# Side-chain edits in a minibinder against PurS

The starting design is a helical, 94-residue minibinder that sits with its second and third helices against a loop-rich surface of PurS, a phosphoribosylformylglycinamidine synthase subunit from Actinomycetota.

Target sequence: MATMLFSVQVEVSLREGVADPQGATVERSLPHLGFDGVRGVRVGKSIRFEVEAADEGSARREVDDLCRRFLTNPVIEDSSITITTAEAIDAAAAAAAAGG

Starting binder: SYIDDYLKAILKKLKEEASEILEDIIEDLEENEDLSPSQRLDYMGKIENLKQAIDIIDWQIEALENGESELVNPKVIEDLGDFISDLQESFYNQ

Folding the sequences together gives this model.
């Protein structure tokens, strides 16, 4: 049975109202560097990986599960998940294997 | 101030509770041979979530100690308390 390879990007940020220590440190430093008009600095993370699944629905379910259980803290973090189709990834994977 | 001292006391208590459950989950993960792969994944996620919570708690305590109480949000403290309480219930009380 053929499986497809999906490219996944998970953008993670702290929820509204959750203090962002890294963002606050950056924001407090900026006036000293001459950037007086910057505010609302928020720092997040981008988690990128590939998943093998029979179809996009299966990939979505597995990624949702992984995000809830491991990749994020849903109490204090929000996430946005982007999944792209396998055709582009298969070509890139073949090229990387040939180069490597 | 009295409010800052009150918030620090709450945060320190939350840190103690989070640290205790963190240690217990780590110990169970290391010693419990009956955990399924799915249960191990859940434990690893809880460990990372607790480490993150402790970092946020420490930062808020530091902000209060530096007189920067405006950087501390009582709603975040409440959400952290709920998070830790839910973890305690799920891990200790089944």
């Amino acid at each position: 049975m053929a499986t497809m390879l999906f490219s996944v990007q998970v953008e993670v940020s702290l929820r509204e109202g959750v203090a962002d220590p890294q963002g606050a440190t950056v924001e407090r430093s900026l006036p000293h560097l001459g950037f007086d008009g910057v505010r609302g600095v928020r720092v997040g993370k981008s988690i990128r990986f590939e998943v093998e699944a029979a179809d996009e629905g299966s990939a979505r379910r597995e990624v949702d599960d992984l995000c809830r259980r491991f990749l994020t803290n849903p109490v204090i973090e929000d996430s946005s998940i982007t999944i792209t189709t396998a055709e582009a990834i298969d070509a890139a994977a073949a090229a990387a294997a040939a180069g490597g | 101030s009295y409010i800052d001292d009150y918030l620090k006391a709450i945060l320190k208590k939350l840190k103690e509770e989070a640290s205790e459950i963190l240690e217990d989950i780590i110990e169970d993960l290391e010693e419990n041979e009956d955990l399924s792969p799915s249960q191990r994944l859940d434990y690893m996620g809880k460990i990372e979530n607790l480490k993150q919570a402790i970092d946020i708690i420490d930062w808020q305590i530091e902000a209060l100690e530096n007189g920067e109480s405006e950087l501390v949000n009582p709603k975040v403290i409440e959400d952290l308390g709920d998070f830790i309480s839910d973890l305690q219930e799920s891990f200790y009380n089944q």

Early in binder helix 2, Ser38 and Asp42 engage target Arg69, while Leu41 and Met44 rest against target Phe70. Further along, binder Asn49 meets target Asn73, Gln52 reaches target Ile76 and Glu77, and Ile56 and Trp59 cover the target stretch from Val18 to Ala24. Binder Glu68 pairs with target Arg28, and helix 3 sets Val76 and Phe83 against target Val18 and Val75, respectively.

All structures and binding outcomes here are computational predictions, untested by experiment. Each round edits the parent, meaning the best design so far.

## Round 1: Ala53 to Leu

Binder Ala53, in helix 2, has no lasting contact with the target. The predicted consequence of changing it to Leu is stronger binding, and this variant becomes the parent. Leu53 reaches target Val75, and binder Gln52 gains a hydrogen bond to target Asn73. The longer nonpolar side chain probably fills space that a methyl group leaves empty.

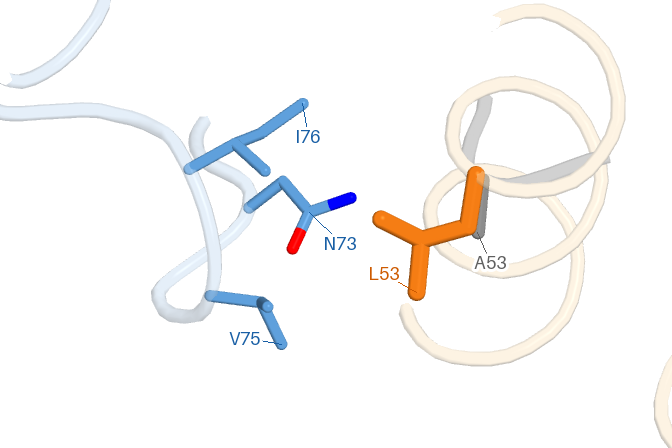
Ala53 to Leu near target Asn73, Val75 and Ile76, with the old side chain gray, the new one orange and target residues blue. Only one of the repeated predictions is pictured each time, with dashes for its possible hydrogen bonds; the text goes by what most predictions agree on, which may be fewer bonds.

## Round 2: Gln52 to Met

In the parent, helix 2 residue Gln52 hydrogen-bonds to target Asn73. For Met, the model reports impaired binding. Met52 lies against target Ile76 and Glu77, and binder Asp79 picks up a salt bridge to target Arg15, but these contacts apparently cannot make up for the amide's hydrogen bonding.

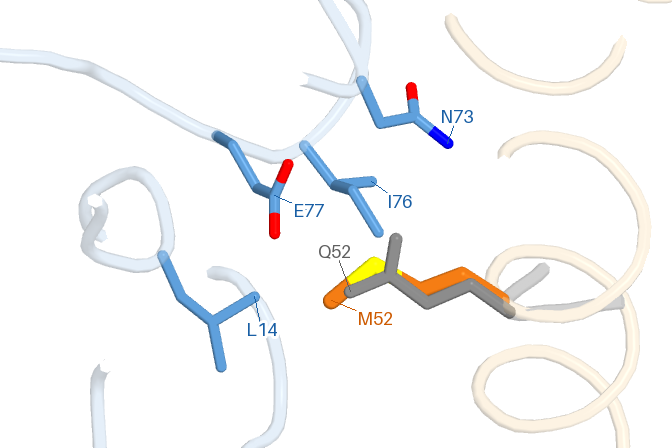
Gln52 to Met beside target Leu14, Asn73, Ile76 and Glu77.

## Round 3: Asn49 to Glu

Binder Asn49, midway along helix 2, nestles against target Asn73 and shares a backbone hydrogen bond with it. Glu, placed here in the parent, shifts predicted binding sharply for the worse. No reliable bound arrangement emerges. A longer, charged side chain may fit poorly so close to the target loop.

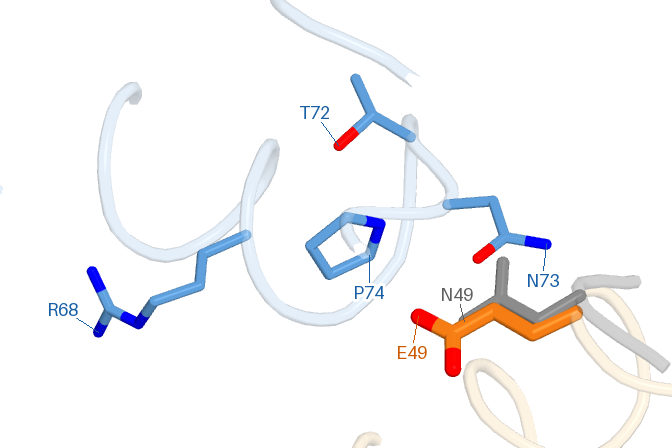
Asn49 to Glu with target Arg68, Thr72, Asn73 and Pro74.

## Round 4: Leu41 to Asp

Binder Leu41, early in helix 2, leans on target Arg69 and Phe70. With Asp in place, the target is predicted to be engaged far worse than by the parent. The binder cannot be positioned with confidence, plausibly because burying a short carboxylate against an aromatic ring is costly.

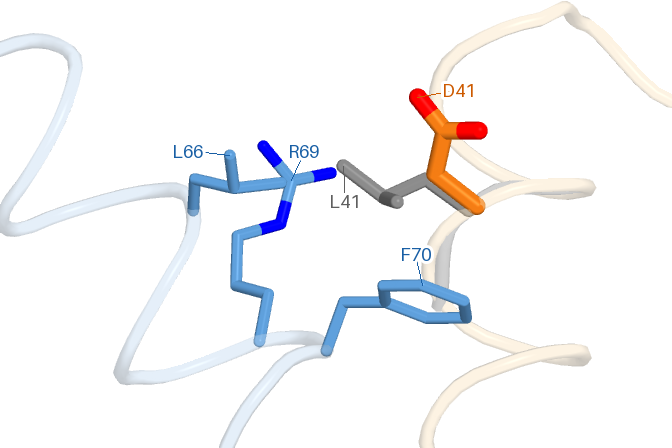
Leu41 to Asp, overlaid on the parent's pose, with target Leu66, Arg69 and Phe70.

## Round 5: Phe83 to Ser

Phe83, on binder helix 3, covers target Val75. Changing it to Ser weakens modelled binding. Ser83 still touches that valine, but a small polar group likely buries much less of its nonpolar surface than a ring does.

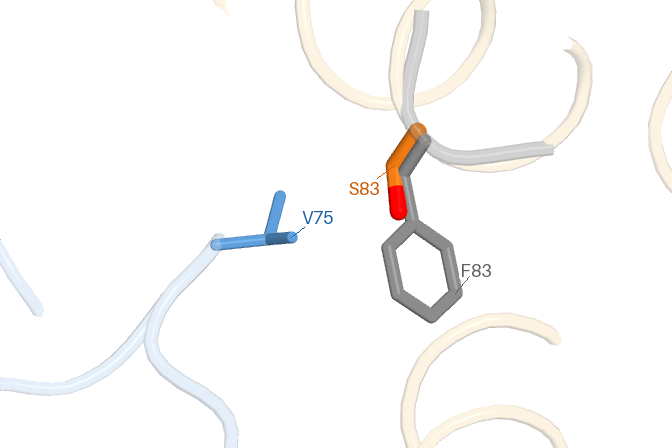
Phe83 to Ser next to target Val75.

## Round 6: Asn49 to Leu

This edit trades binder Asn49, the hydrogen-bonding neighbor of target Asn73, for a nonpolar residue of similar size. The model returns greatly impaired binding and no trustworthy pose. Without contacts to inspect, my best guess is that this position needs a polar group as well as a suitable size.

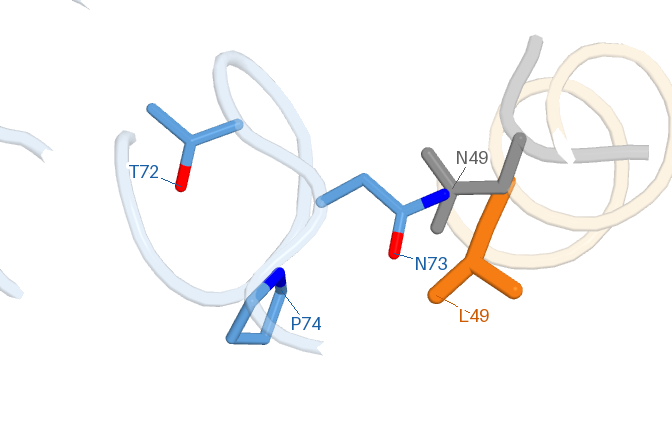
Asn49 to Leu near target Thr72, Asn73 and Pro74.

## Round 7: Leu41 to Glu

Glu, one carbon longer than Asp, now replaces binder Leu41 beside target Arg69 and Phe70. Putting it in the parent gives a large unfavorable shift in predicted binding. The complex is left uncertain, suggesting that any attraction to the arginine cannot repay the lost hydrophobic packing.

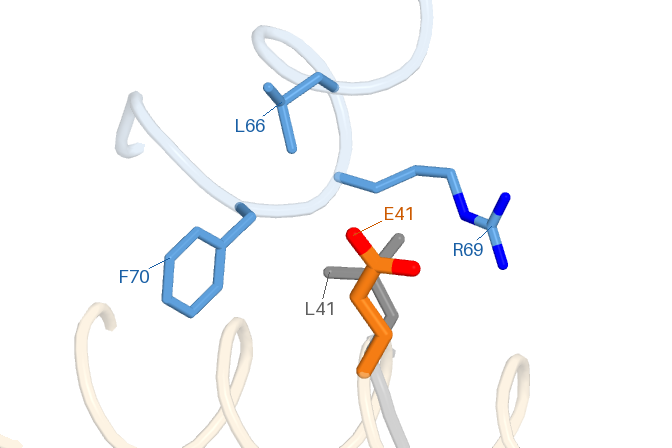
Leu41 to Glu, superimposed on the parent's pose, with target Leu66, Arg69 and Phe70.

## Round 8: Asp42 to Tyr

Binder Asp42, in helix 2, forms a salt bridge with target Arg69. With Tyr there, the variant is expected to hold the target less well than the parent. Tyr42 finds no stable partner. Binder Asp79 gains a salt bridge to target Arg15 and binder Leu80 meets target Val75, but losing the original charge pair seems to matter more.

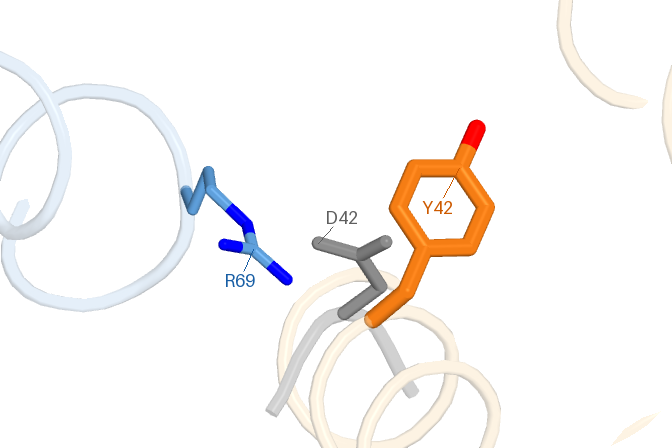
Asp42 to Tyr beside target Arg69.

## Round 9: Gly45 to Tyr

Gly45, in binder helix 2, only grazes target Arg69 and Phe70. The computed result of installing Tyr is weaker binding.

Tyr45 presses against both residues and hydrogen-bonds to the target backbone at Arg69 and Thr72, while binder Trp59 and Glu62 gain contacts with target Arg28. However, target Arg69 loses its hydrogen bonds to binder Ser38 and its packing with Leu41. The ring probably displaces interactions worth more than those it adds.

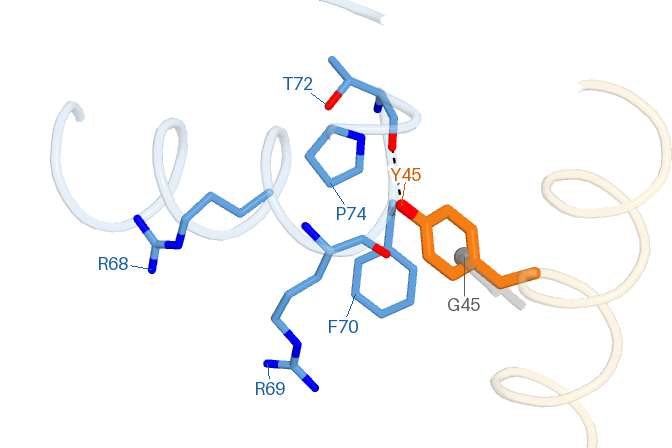
Gly45 to Tyr among target Arg68, Arg69, Phe70, Thr72 and Pro74.

## Round 10: Ser38 to Trp

Binder Ser38, near the start of helix 2, hydrogen-bonds with target Arg69, partly through backbone atoms. Modelling Trp here gives severely impaired binding. No convincing pose remains, perhaps because the bulky indole both removes the hydroxyl and prevents a close approach.

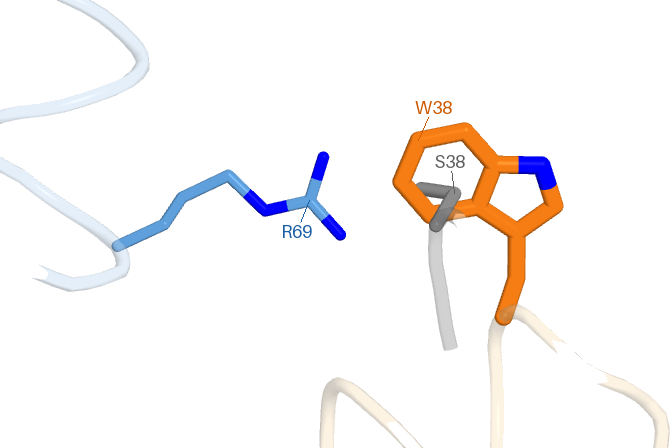
Ser38 to Trp near target Arg69.

## Round 11: Leu41 to Tyr

Here an aromatic side chain replaces binder Leu41 against target Arg69 and Phe70. Introduced into the parent, Tyr moves predicted binding steeply downward. The model cannot settle on a placement, so I can only suggest that the rigid ring is too large for leucine's space.

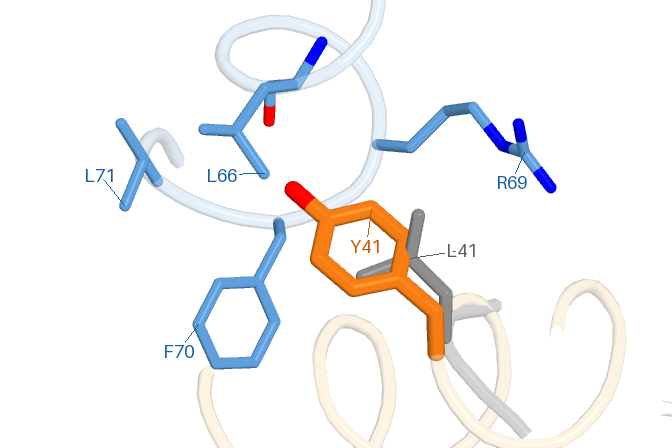
Leu41 to Tyr, laid onto the parent's pose, with target Leu66, Arg69, Phe70 and Leu71.

## Round 12: Phe83 to Tyr

This edit adds a hydroxyl to binder Phe83, the ring covering target Val75. With Tyr in place, predicted engagement is better than the parent's, and Tyr83 is carried forward alongside Leu53. The ring keeps the same partner, so the contacts do not explain the gain. A polar tip may suit a partly exposed position.

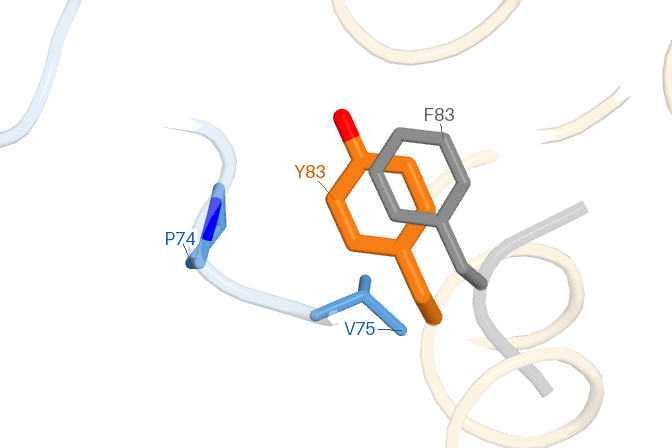
Phe83 to Tyr with target Pro74 and Val75.

## Round 13: Leu41 to Asp

Asp is tried again, now in the Tyr83 parent, where Leu41 still rests on target Arg69 and Phe70. The consequence is much weaker predicted binding. Once more there is no dependable pose, so the change on helix 3 does not appear to offset a charge at this nonpolar contact.

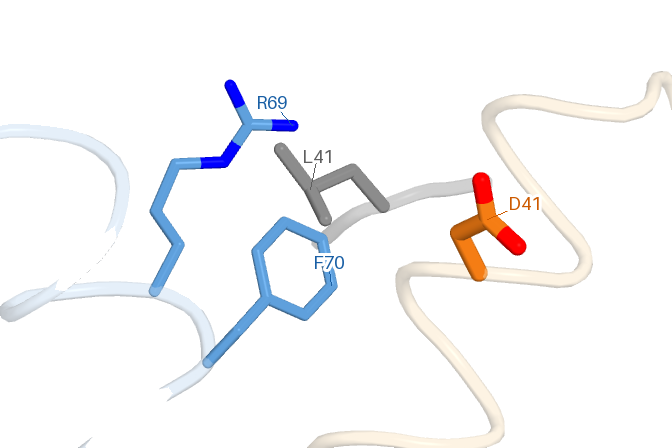
Leu41 to Asp beside target Arg69 and Phe70.

## Round 14: Asp42 to Glu

Glu keeps the charge that binder Asp42 offers target Arg69 and extends it by one carbon. The model's verdict is poorer binding. Glu42 scarcely contacts the arginine, which suggests that the salt bridge depends on exactly where the carboxylate sits.

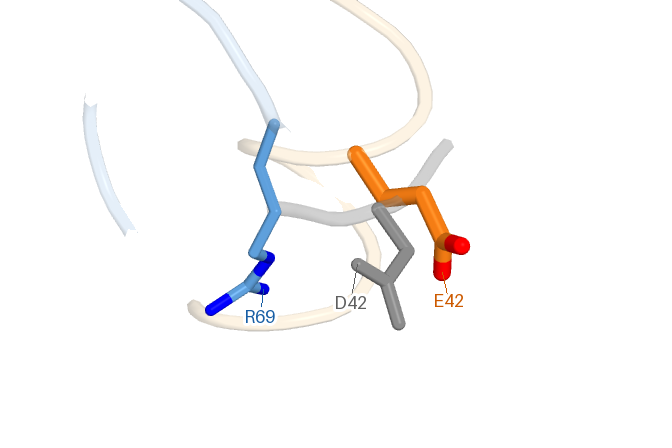
Asp42 to Glu next to target Arg69.

## Round 15: Asn49 to Thr

Thr puts a branched, hydroxyl-bearing side chain where binder Asn49 touches and hydrogen-bonds to target Asn73. It leaves predicted binding about where it was, and the parent keeps Asn.

Thr49 contacts target Asn73 and Pro74 without the backbone hydrogen bond, and binder Gln52 loses its packing against target Ile76. Given the Glu and Leu results, being small, neutral and polar seems more important than that particular bond.

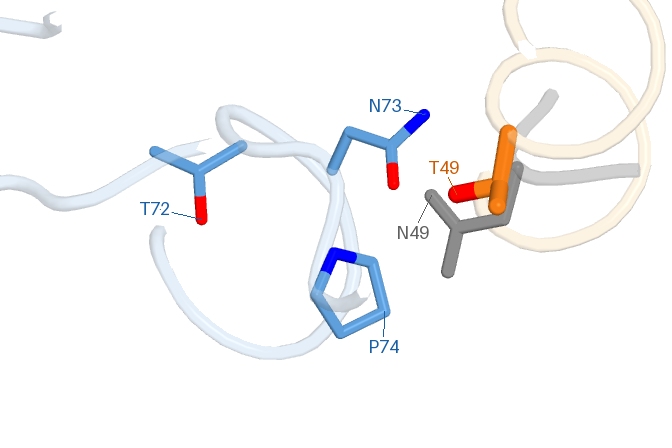
Asn49 to Thr near target Thr72, Asn73 and Pro74.

## Round 16: Leu41 to Tyr

Tyr again replaces binder Leu41 at target Arg69 and Phe70, this time with Tyr83 present. So edited, the binder is predicted to engage the target far worse than the parent.

Tyr41 makes no persistent contact. Target Arg69 loses the backbone hydrogen bond with binder Ser38 and the salt bridge with Asp42, and target Phe70 loses binder Met44. Elsewhere, binder Ile56, Trp59 and Asn73 gain contacts with target Val18, Ala24 and Gly17, respectively. It looks as though the ring pushes the start of helix 2 away.

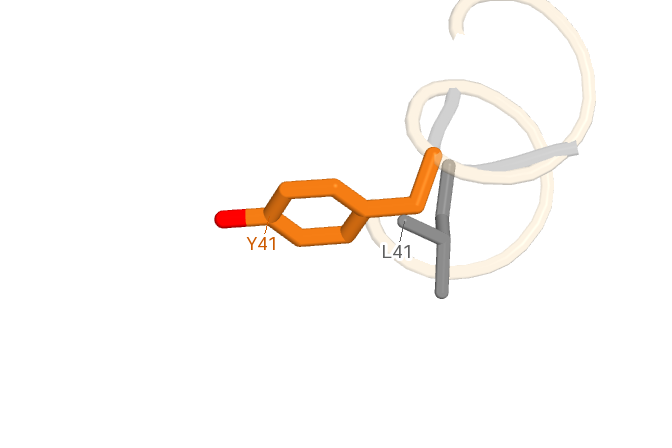
Leu41 to Tyr, with the parent laid onto the variant's pose and no target residue near enough to draw.

## Round 17: Tyr83 to Ile

Binder Tyr83 lies over target Val75, and Ile offers a branched aliphatic group instead. The swap greatly weakens computed binding and leaves the pose unresolved. Hydrophobicity alone appears insufficient, and a ring's reach or flat face may count, although that does not explain why Ser cost less in the earlier parent.

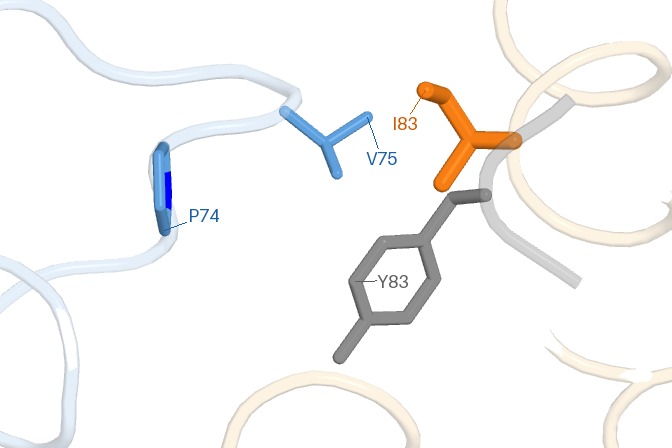
Tyr83 to Ile with target Pro74 and Val75.

## Round 18: Ile56 to Tyr

In the parent, helix 2 residue Ile56 just brushes target Ala19 and Ile76. For Tyr, the model reports improved binding, making this variant the parent.

Tyr56 fits against target Val18, Ala19 and Pro21 and hydrogen-bonds to the Ala19 backbone. Binder Gln52, Trp59 and Leu71 also gain packing with target Asn73, Asp20 and Ala19, respectively. Tyrosine likely suits this loop because it can cover nonpolar side chains while satisfying an exposed backbone group.

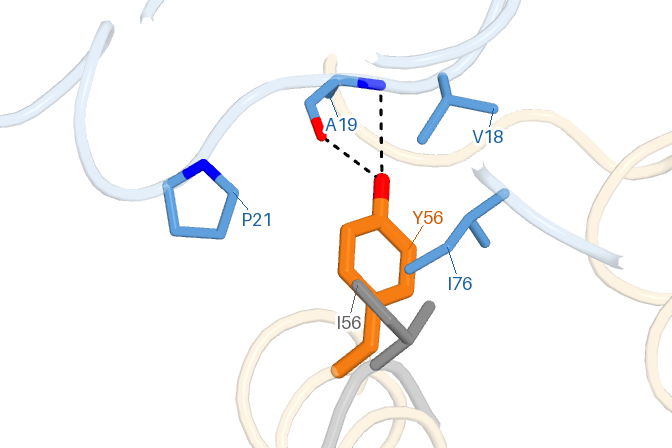
Ile56 to Tyr among target Val18, Ala19, Pro21 and Ile76.

## Round 19: Glu68 to Arg

Glu68, in a binder loop, forms a salt bridge with target Arg28. Reversing its charge with Arg leaves predicted binding essentially unchanged, and the parent retains Glu. The two arginines now sit close together, but solvent and loop flexibility may soften their repulsion.

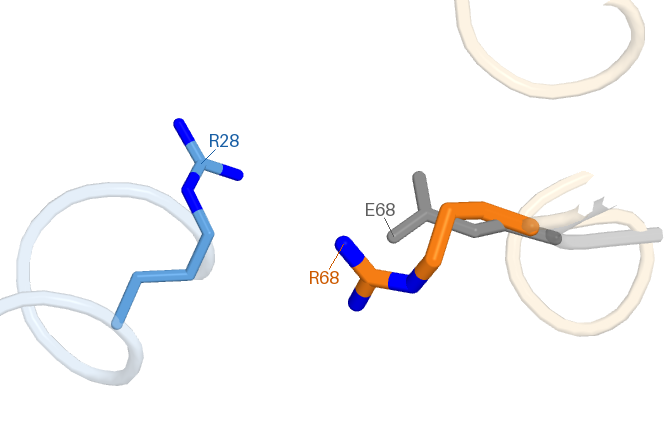
Glu68 to Arg beside target Arg28.

## The resulting design and what PurS wants

The best design combines Ala53 to Leu, Phe83 to Tyr and Ile56 to Tyr. It has a confidently modelled interface and is predicted to bind far better than the start.

Final binder: SYIDDYLKAILKKLKEEASEILEDIIEDLEENEDLSPSQRLDYMGKIENLKQLIDYIDWQIEALENGESELVNPKVIEDLGDYISDLQESFYNQ

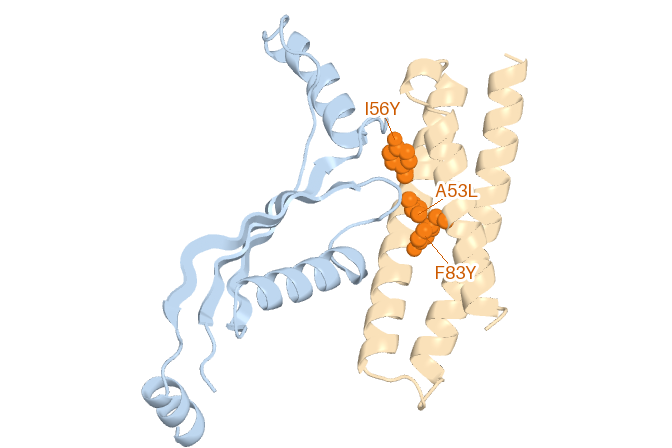
The whole final complex, with the target pale blue, the binder pale orange and side chains that differ from the start as orange spheres.

Around target Arg69 and Phe70, the predictions favor a close fit from binder Ser38, Leu41, Asp42 and Gly45. They disfavor large rings at all of these positions, acids at 41, and even the extra length of Glu at 42. Facing target Asn73, they favor neutral polar binder residues: Asn or Thr over Glu or Leu at 49, and Gln over Met at 52.

For target Val75, the predictions favor nonpolar cover from binder Leu53 and an aromatic ring at 83, preferably Tyr, with Ser and Ile to be avoided there. The target stretch from Val18 to Pro21 is better served in the models by binder Tyr56, which supplies both packing and a backbone hydrogen bond. The charge at binder position 68 appears to matter little, so the priority is a snug fit along helix 2, backed by the ring on helix 3.